# Substitutions in a minibinder against 2-oxo-4-hydroxy-4-carboxy-5-ureidoimidazoline decarboxylase

The target is 2-oxo-4-hydroxy-4-carboxy-5-ureidoimidazoline decarboxylase from Acetobacteraceae.

Target sequence: MIGAESRDAFVARYGDIYEHTPWIVAAAWPQAPFEDAQTMIAATSRIIHDAGEARQKALVQAHPELARKFGVDPDLGKLSAAEQEGAGLDRLTQEEFVAFRALNDAYRARFDMPFVICVRRATKDLMRREIERRLDQSPEVELAEALRQIDQIALLRLKDRTGQ

Starting binder sequence: SEIERRMAEGKRIIQRLAGIVMRLMALYRSPALSGAQKEKTIALVKKNIKLIYIVVDRVNELRAELNEIRRRQ

Modelled complex:
Amino acid sequence: MIGAESRDAFVARYGDIYEHTPWIVAAAWPQAPFEDAQTMIAATSRIIHDAGEARQKALVQAHPELARKFGVDPDLGKLSAAEQEGAGLDRLTQEEFVAFRALNDAYRARFDMPFVICVRRATKDLMRREIERRLDQSPEVELAEALRQIDQIALLRLKDRTGQ
Amino acid sequence: SEIERRMAEGKRIIQRLAGIVMRLMALYRSPALSGAQKEKTIALVKKNIKLIYIVVDRVNELRAELNEIRRRQ
């Protein structure tokens, strides 16, 4: 069971699984306790879906870009830094970094939000192919895709925190 | 070596293409562009980014070849 604690303890413990957006976890507390991580993310996902496009886009915009700086990015939060390091994004060649930054800049220009992908399940090559593919999607389809990736990130963070 | 010369040329091409992308992105952000002009500009950005990756892949292949040759010496 997840979330057998008080509301304040629950939000303090889990509020950051969604980057800088603790209100999502706070809104899920009335449904606590949850049987497992997947059940909790199903609840938070419904809350995000029902919150409307403006709040959905704000959630995406709260997430850091991939490979924002060459090498180690000191401004990344602890969770994001560990995730990107695990994917090898701190070890890009100069040429790969230039190409990856160009893709990120194009994505942001088109959608006015950072490119978000669950890096724990991706290689550099998969990430390249996915951002190229996602650049061609309509804004509505791409917002839904970004939110799915954020839910996957949150699920893995929650599993790590709960030992599941 | 010939491999090193081709790698250097590839890196110069990548820099040139990145400059083109930067200029296209500056154009894309211009408030004077119509929606149709913005779509054409982003299509050109995507084409140039694909070219960058083709050359990056080639530079990486040449690097692997060079490393193999040096390991045998």

Every structure and binding effect described here is a computational prediction, not a measurement.

## Around the target's charged side chains

Would changing the binder's aspartate 57 to glycine help or hurt the interaction with the target?

Prediction: Neither, really, so the starting design remains the parent sequence. Asp57, on the binder's second helix, forms a salt bridge with the target's Arg128, whereas glycine makes no lasting contact. The bridge seems to add little, as is common for charge pairs exposed to water.

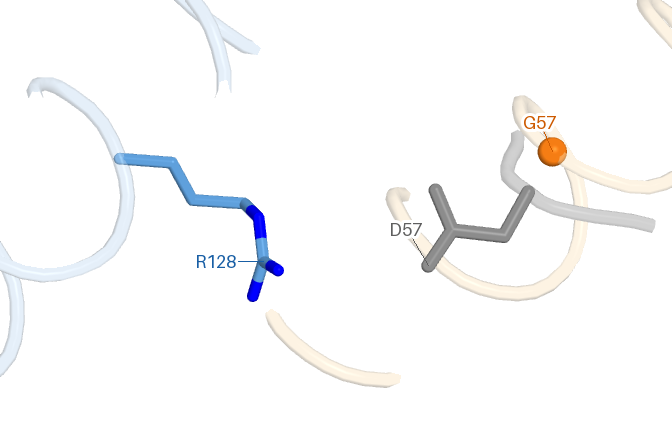
Aspartate 57 to glycine beside the target's Arg128, with the old side chain in gray, the new residue in orange and the target in blue. These views use one predicted model apiece and draw its polar contacts as dashes; a bond that most other predictions lack is treated as absent in the text.

How does tyrosine 28 to phenylalanine rate as a modification to the binder?

Prediction: Neutral, most likely, and it is not adopted. From this position on the first helix, either ring rests against the target's Ala109 and Arg110. Phenylalanine lacks only the hydroxyl, which therefore appears dispensable.

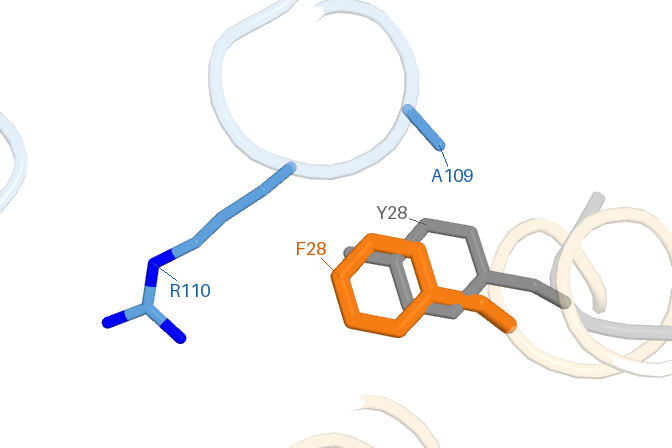
Tyrosine 28 to phenylalanine, with the target's Ala109 and Arg110.

Does arginine 63 to proline disrupt the binder's association with the target?

Prediction: Yes, severely. The salt bridge from Arg63 to the target's Glu95 disappears, and proline finds no regular partner. A new contact between the binder's Met22 and the target's Asp105 does not compensate. Proline cannot donate a backbone hydrogen bond, so distortion of the second helix may matter as much as the missing charge.

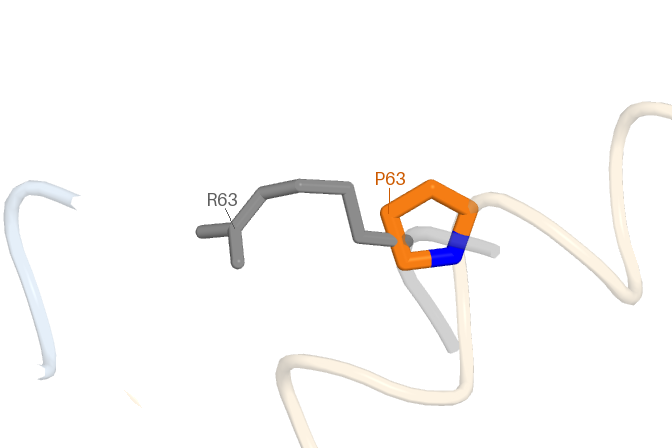
Arginine 63 to proline, with the old binder overlaid on the new pose and no target residue near enough to draw.

## Along the binder's two helices

Would valine 56 to tyrosine hurt how this binder sticks to the target?

Prediction: Yes, it is expected to hurt badly. Val56, on the second helix, sits against the target's Glu95 and Glu96, while the tyrosine variant cannot be placed reliably on the target. A plausible reading is that a space suited to compact valine has no room for an aromatic ring.

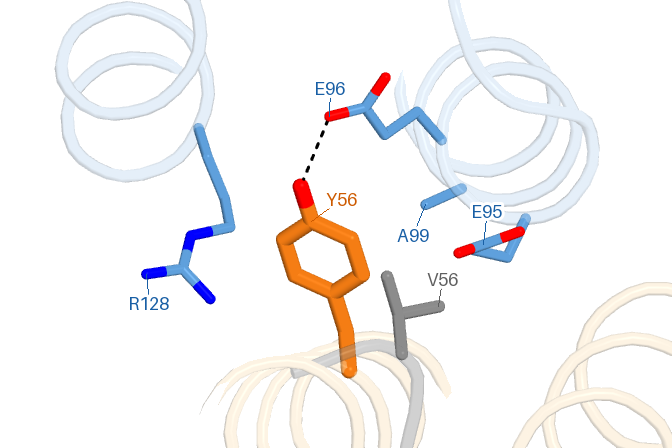
Valine 56 to tyrosine, with the target's Glu95, Glu96, Ala99 and Arg128.

Changing the binder's tyrosine 28 to glutamate would impair recognition of the target. True?

Prediction: True, and greatly. Tyr28 covers the target's Ala109 and Arg110, but with glutamate the binding arrangement becomes uncertain. Although an acid could in principle pair with the arginine, the tolerance for phenylalanine suggests that this patch favors a broad nonpolar face.

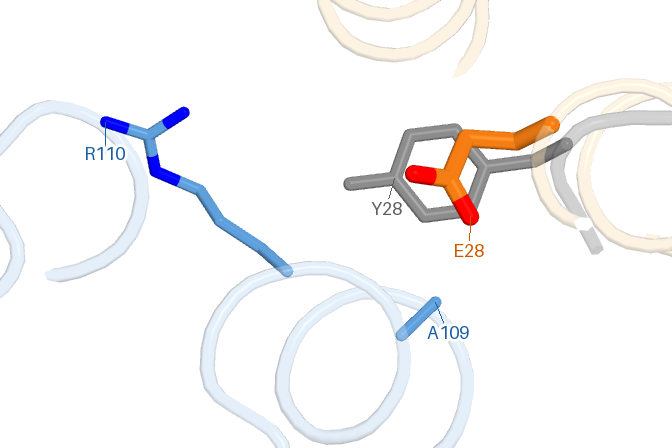
Tyrosine 28 to glutamate, next to the target's Ala109 and Arg110.

Is the binder variant isoleucine 52 to tyrosine a gain, a loss or neutral for binding?

Prediction: A large loss. Ile52, on the second helix, touches the target's Ala99. Tyrosine reaches both Val98 and Ala99 and hydrogen bonds to their backbone, so the contacts alone do not explain the result. The ring may be too bulky for the helices to sit comfortably together.

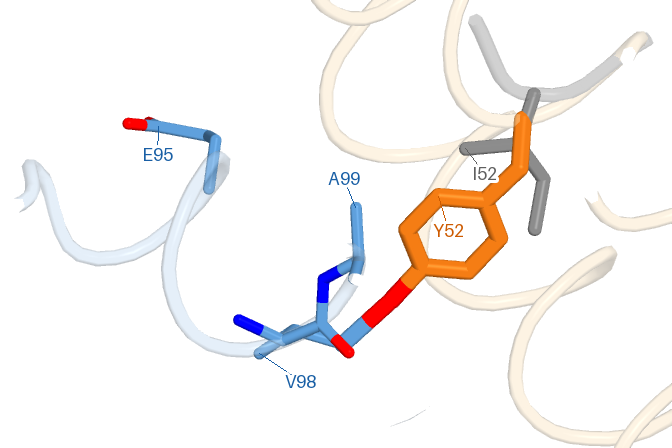
Isoleucine 52 to tyrosine, with the target's Glu95, Val98 and Ala99.

Would glycine 19 to glutamine in the binder help or hurt the interaction?

Prediction: Neither, really, and the parent sequence keeps its glycine. Neither residue at this first-helix position holds a contact with the target, so the added side chain probably lies clear of the interface.

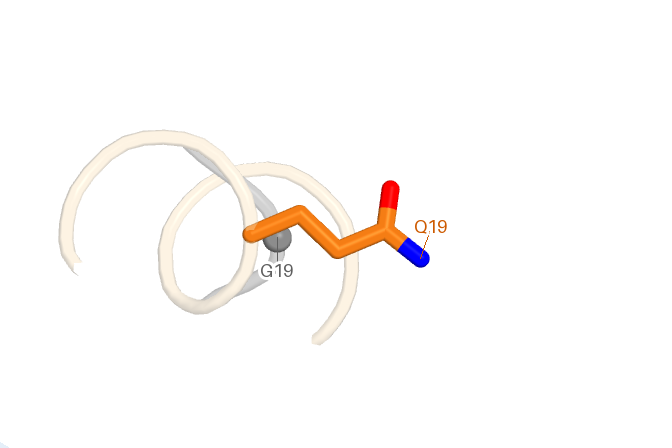
Glycine 19 to glutamine, with no target residue close enough to appear.

How should isoleucine 14 to lysine be rated as a change to the binder?

Prediction: Very harmful, most likely. Ile14, on the first helix, leans on the target's Glu95, and the lysine variant yields no dependable model of the complex. The binder's Lys11 and Arg63 already pair with that glutamate. Another positive charge may crowd them while removing useful nonpolar surface.

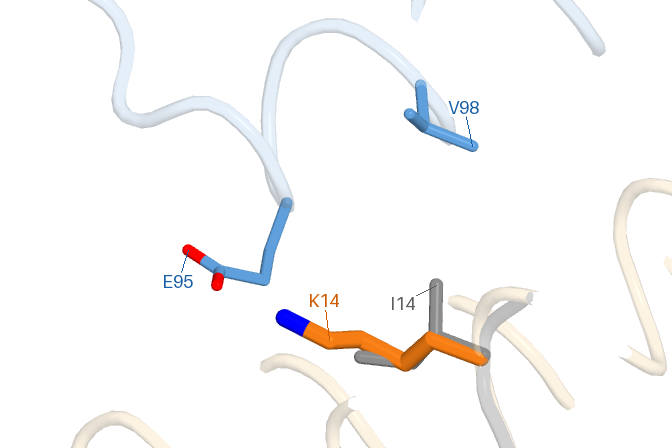
Isoleucine 14 to lysine, with the variant overlaid on the earlier design's pose beside the target's Glu95 and Val98.

## The target helix from Ala102 to Arg110

Does isoleucine 49 to valine disrupt the binder's association with the target?

Prediction: Yes, association is weakened. Both residues reach from the second helix to the target's Ala102 and Leu103, so no partner is lost. Valine is one carbon smaller and presumably fills this hydrophobic spot less snugly.

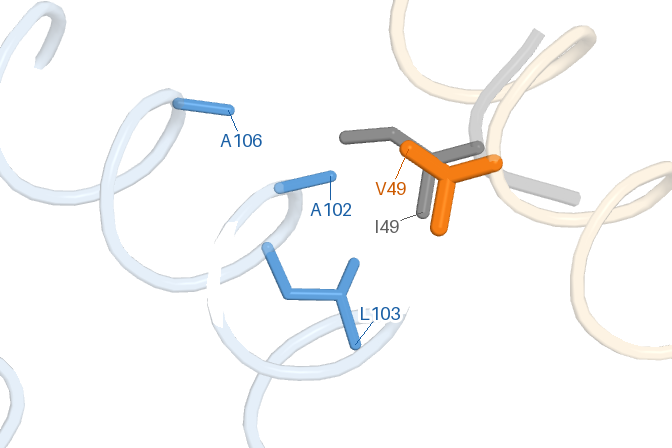
Isoleucine 49 to valine, with the target's Ala102, Leu103 and Ala106.

Would methionine 25 to glutamine hurt how the binder holds on to the target?

Prediction: Yes, it should hurt. Met25, on the first helix, lies over the target's Ala106 and Ala109. Glutamine instead touches Asp105 and Ala106 and hydrogen bonds to the backbone of Ala102. That bond may not repay the cost of drawing a polar amide out of water onto an alanine-rich surface.

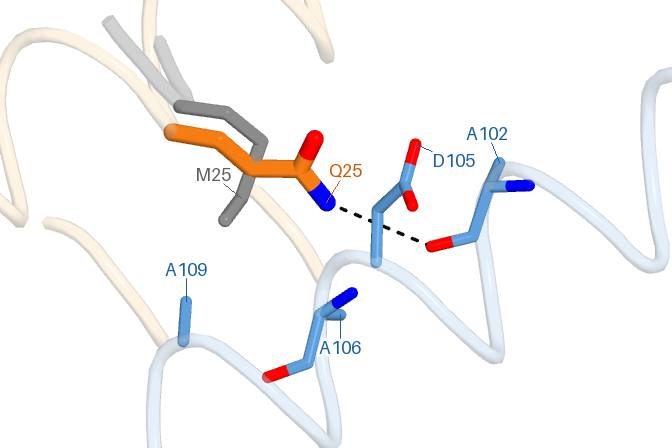
Methionine 25 to glutamine, with the target's Ala102, Asp105, Ala106 and Ala109.

Is it true that tyrosine 28 to aspartate would impair the binder's recognition of the target?

Prediction: True, recognition would be impaired. Aspartate gives up the ring's hold on the target's Ala109 and Arg110 and finds nothing in its place. Elsewhere, the binder's Glu39 loses its salt bridge to Arg110, and its Val56 leaves the target's Glu95. Binder residues Met22, Met25 and Arg63 pick up the target's Asp105, Arg110 and Thr93, respectively. The binder seems to shift, and as with glutamate, an acid appears a poor replacement for the ring.

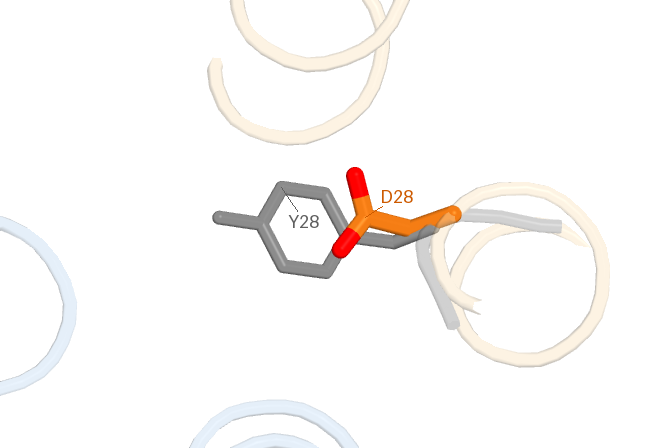
Tyrosine 28 to aspartate, with the old binder superimposed on the new pose and no target residue within drawing range.

Should the binder variant isoleucine 42 to threonine be labelled a gain, a loss or neutral?

Prediction: A large loss. Ile42, on the second helix, only grazes the target's Ala106 and Arg110, whereas threonine hydrogen bonds to Arg110. These contacts do not account for the drop. Isoleucine may support the binder's own fold or shield neighboring contacts from water.

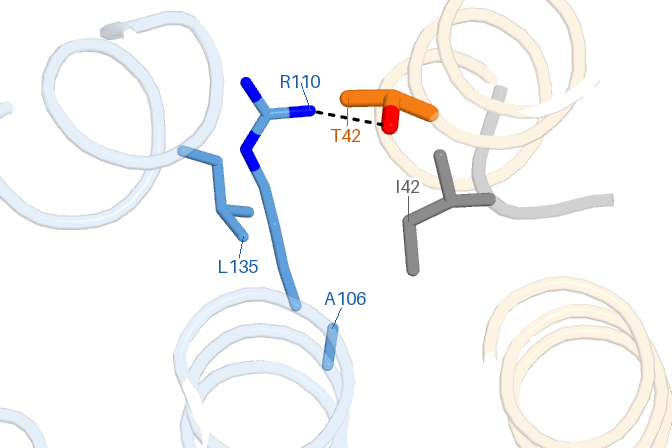
Isoleucine 42 to threonine, with the target's Ala106, Arg110 and Leu135.

## The middle of the binder's second helix

Would changing the binder's tyrosine 53 to tryptophan help or hurt the interaction?

Prediction: Help, and this variant becomes the parent sequence. Tyr53 nestles against the target's Ala99, Leu103 and Arg128. Tryptophan keeps those partners and also reaches Phe100. Its larger double ring probably fills this mostly nonpolar site more completely, while still offering a flat face to the arginine.

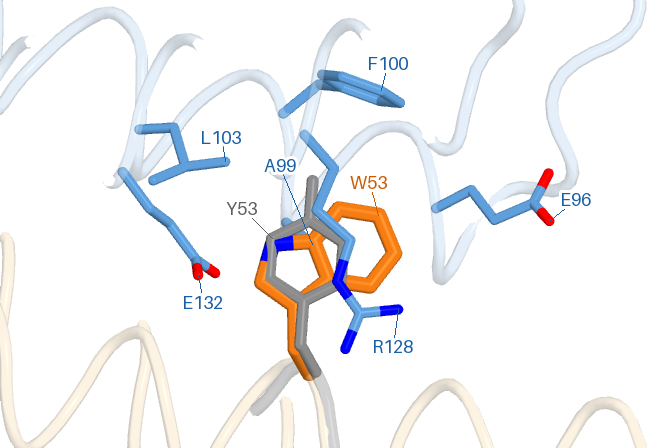
Tyrosine 53 to tryptophan, with the target's Glu96, Ala99, Phe100, Leu103, Arg128 and Glu132.

With Trp53 in place, how does valine 45 to threonine rate as a change to the binder?

Prediction: Neutral, most likely, so valine stays. Each residue just brushes the target's Ala106, and in the variant the binder's Trp53 also meets the target's Glu96. Threonine has nearly the shape of valine, which may be enough at so marginal a contact.

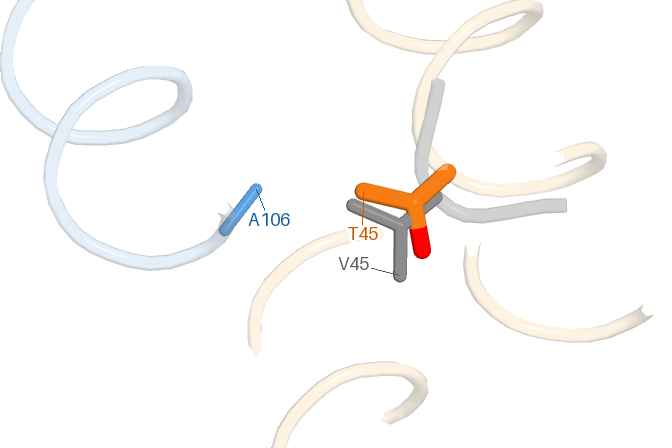
Valine 45 to threonine, beside the target's Ala106.

Does tryptophan 53 to threonine disrupt the binder's association with the target?

Prediction: Yes, drastically. Trp53 spans the target's Ala99, Phe100, Leu103 and Arg128, but with threonine it is unclear how the binder would sit. So short a side chain presumably leaves empty the site that tyrosine occupies and tryptophan fills better.

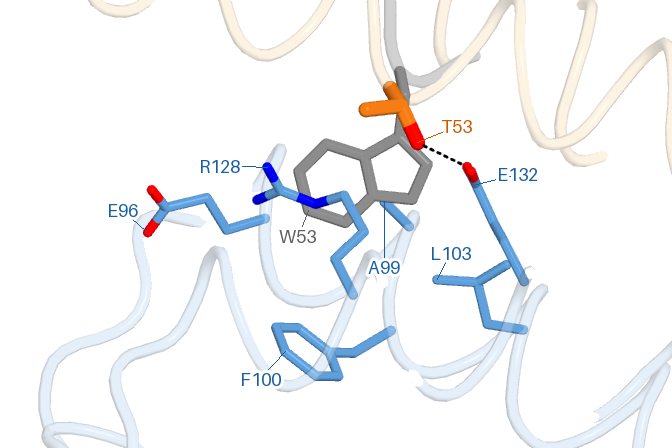
Tryptophan 53 to threonine, among target residues including Ala99, Phe100, Leu103 and Arg128.

## Opposite the target's Ala106 and Glu95

Would methionine 25 to isoleucine hurt how this binder sticks to the target?

Prediction: No, it should actually help, and Ile25 joins Trp53 in the parent sequence. The contact moves from the target's Ala106 and Ala109 to Asp105 and Ala106. Farther away, the binder's Arg63 now touches the target's Gly77, and its Asn67 hydrogen bonds to that glycine's backbone. Isoleucine is nonpolar like methionine but shorter and less flexible, which may let the whole binder settle more favorably.

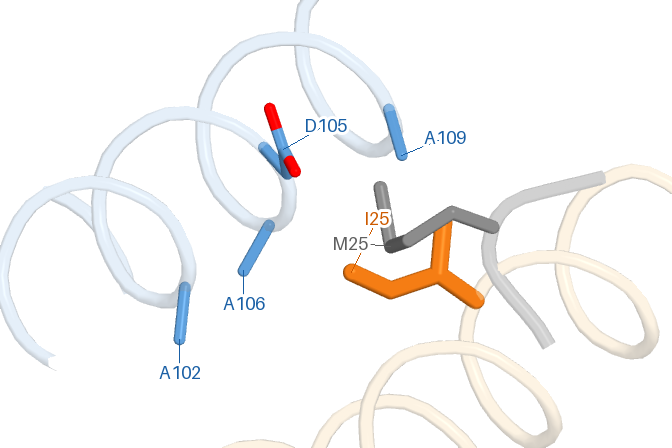
Methionine 25 to isoleucine, with the target's Ala102, Asp105, Ala106 and Ala109.

Changing the binder's isoleucine 25 to valine would impair recognition of the target. True?

Prediction: True, recognition would suffer. Where isoleucine presses against the target's Asp105 and Ala106, valine only skims them and Ala109. The binder's Arg63 and Asn67 also lose the target's Gly77. Valine has similar chemistry but appears too short to span the gap.

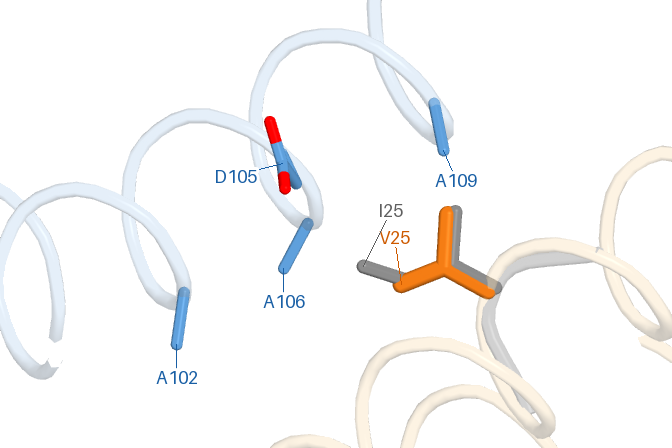
Isoleucine 25 to valine, facing the target's Ala102, Asp105, Ala106 and Ala109.

Is the substitution of the binder's valine 56 to serine a gain, a loss or neutral for binding?

Prediction: A loss. Serine stays against the target's Glu95 but lets go of Glu96, which the binder's Trp53 now touches. The binder's Ile42 parts from the target's Arg110, and its Arg63 and Asn67 from Gly77. Taken with the tyrosine variant, this suggests a need for modest nonpolar bulk against the carbon stems of the glutamates.

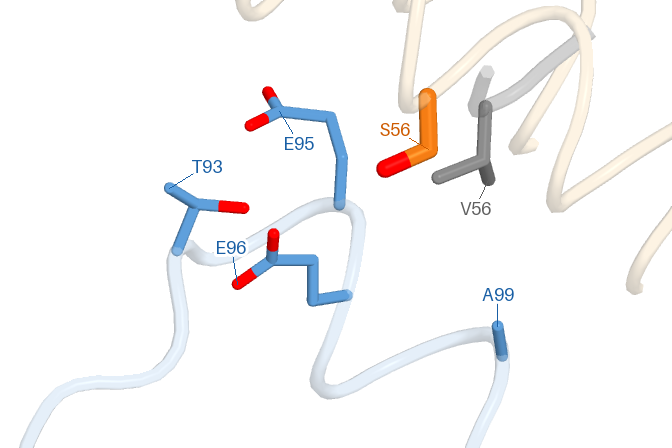
Valine 56 to serine, with the target's Thr93, Glu95, Glu96 and Ala99.

Would isoleucine 25 to tyrosine in the binder help or hurt the interaction?

Prediction: Hurt, and by a wide margin. Tyrosine keeps the target's Asp105 but trades Ala106 for Ala109, and the binder's Arg63 and Asn67 again lose the target's Gly77. The ring is probably too large for this close approach and may prop the helices apart.

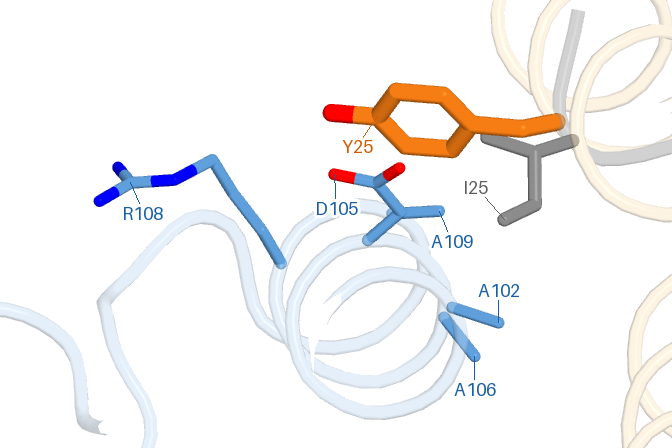
Isoleucine 25 to tyrosine, with the target's Ala102, Asp105, Ala106, Arg108 and Ala109.

## The interface as a whole

The best design carries tyrosine 53 to tryptophan and methionine 25 to isoleucine. It is predicted to bind far better than the starting design, and its interface is modelled with confidence.

Final binder sequence: SEIERRMAEGKRIIQRLAGIVMRLIALYRSPALSGAQKEKTIALVKKNIKLIWIVVDRVNELRAELNEIRRRQ

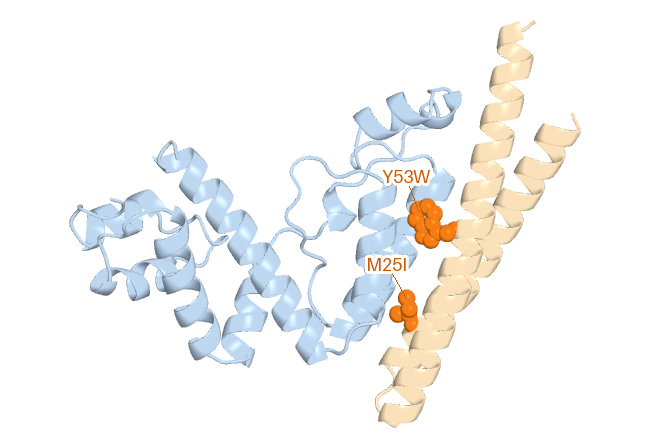
The whole final complex, with the target in pale blue, the binder in pale orange and the side chains that differ from the start as orange spheres.

The predictions favor closely fitted nonpolar side chains along the target helix from Glu95 to Arg110. Binder position 53 does best with a large aromatic, tryptophan, reaching the target's Ala99, Phe100, Leu103 and Arg128. Position 28 also favors a ring, either tyrosine or phenylalanine, over the target's Ala109 and Arg110. Among the residues compared, isoleucine is preferred at binder positions 14, 25, 42, 49 and 52, and valine at 56.

Polar contacts surround this strip. The binder's Lys11 and Arg63 pair with the target's Glu95, while its Glu39, Lys46, Asn60 and Asn67 meet the target's Arg110, Asp136, Glu96 and Gly77, respectively. Their individual worth is not established, and the bridge from the binder's Asp57 appears expendable.

The predictions argue against tyrosine at binder positions 25, 52 and 56, against trimming the preferred side chains at 25, 49, 53 and 56, and against proline at 63. They also disfavor trading a fitted nonpolar residue for a charged or polar one, as at 14, 25, 28 and 42, even where an opposite charge lies nearby or a new hydrogen bond forms.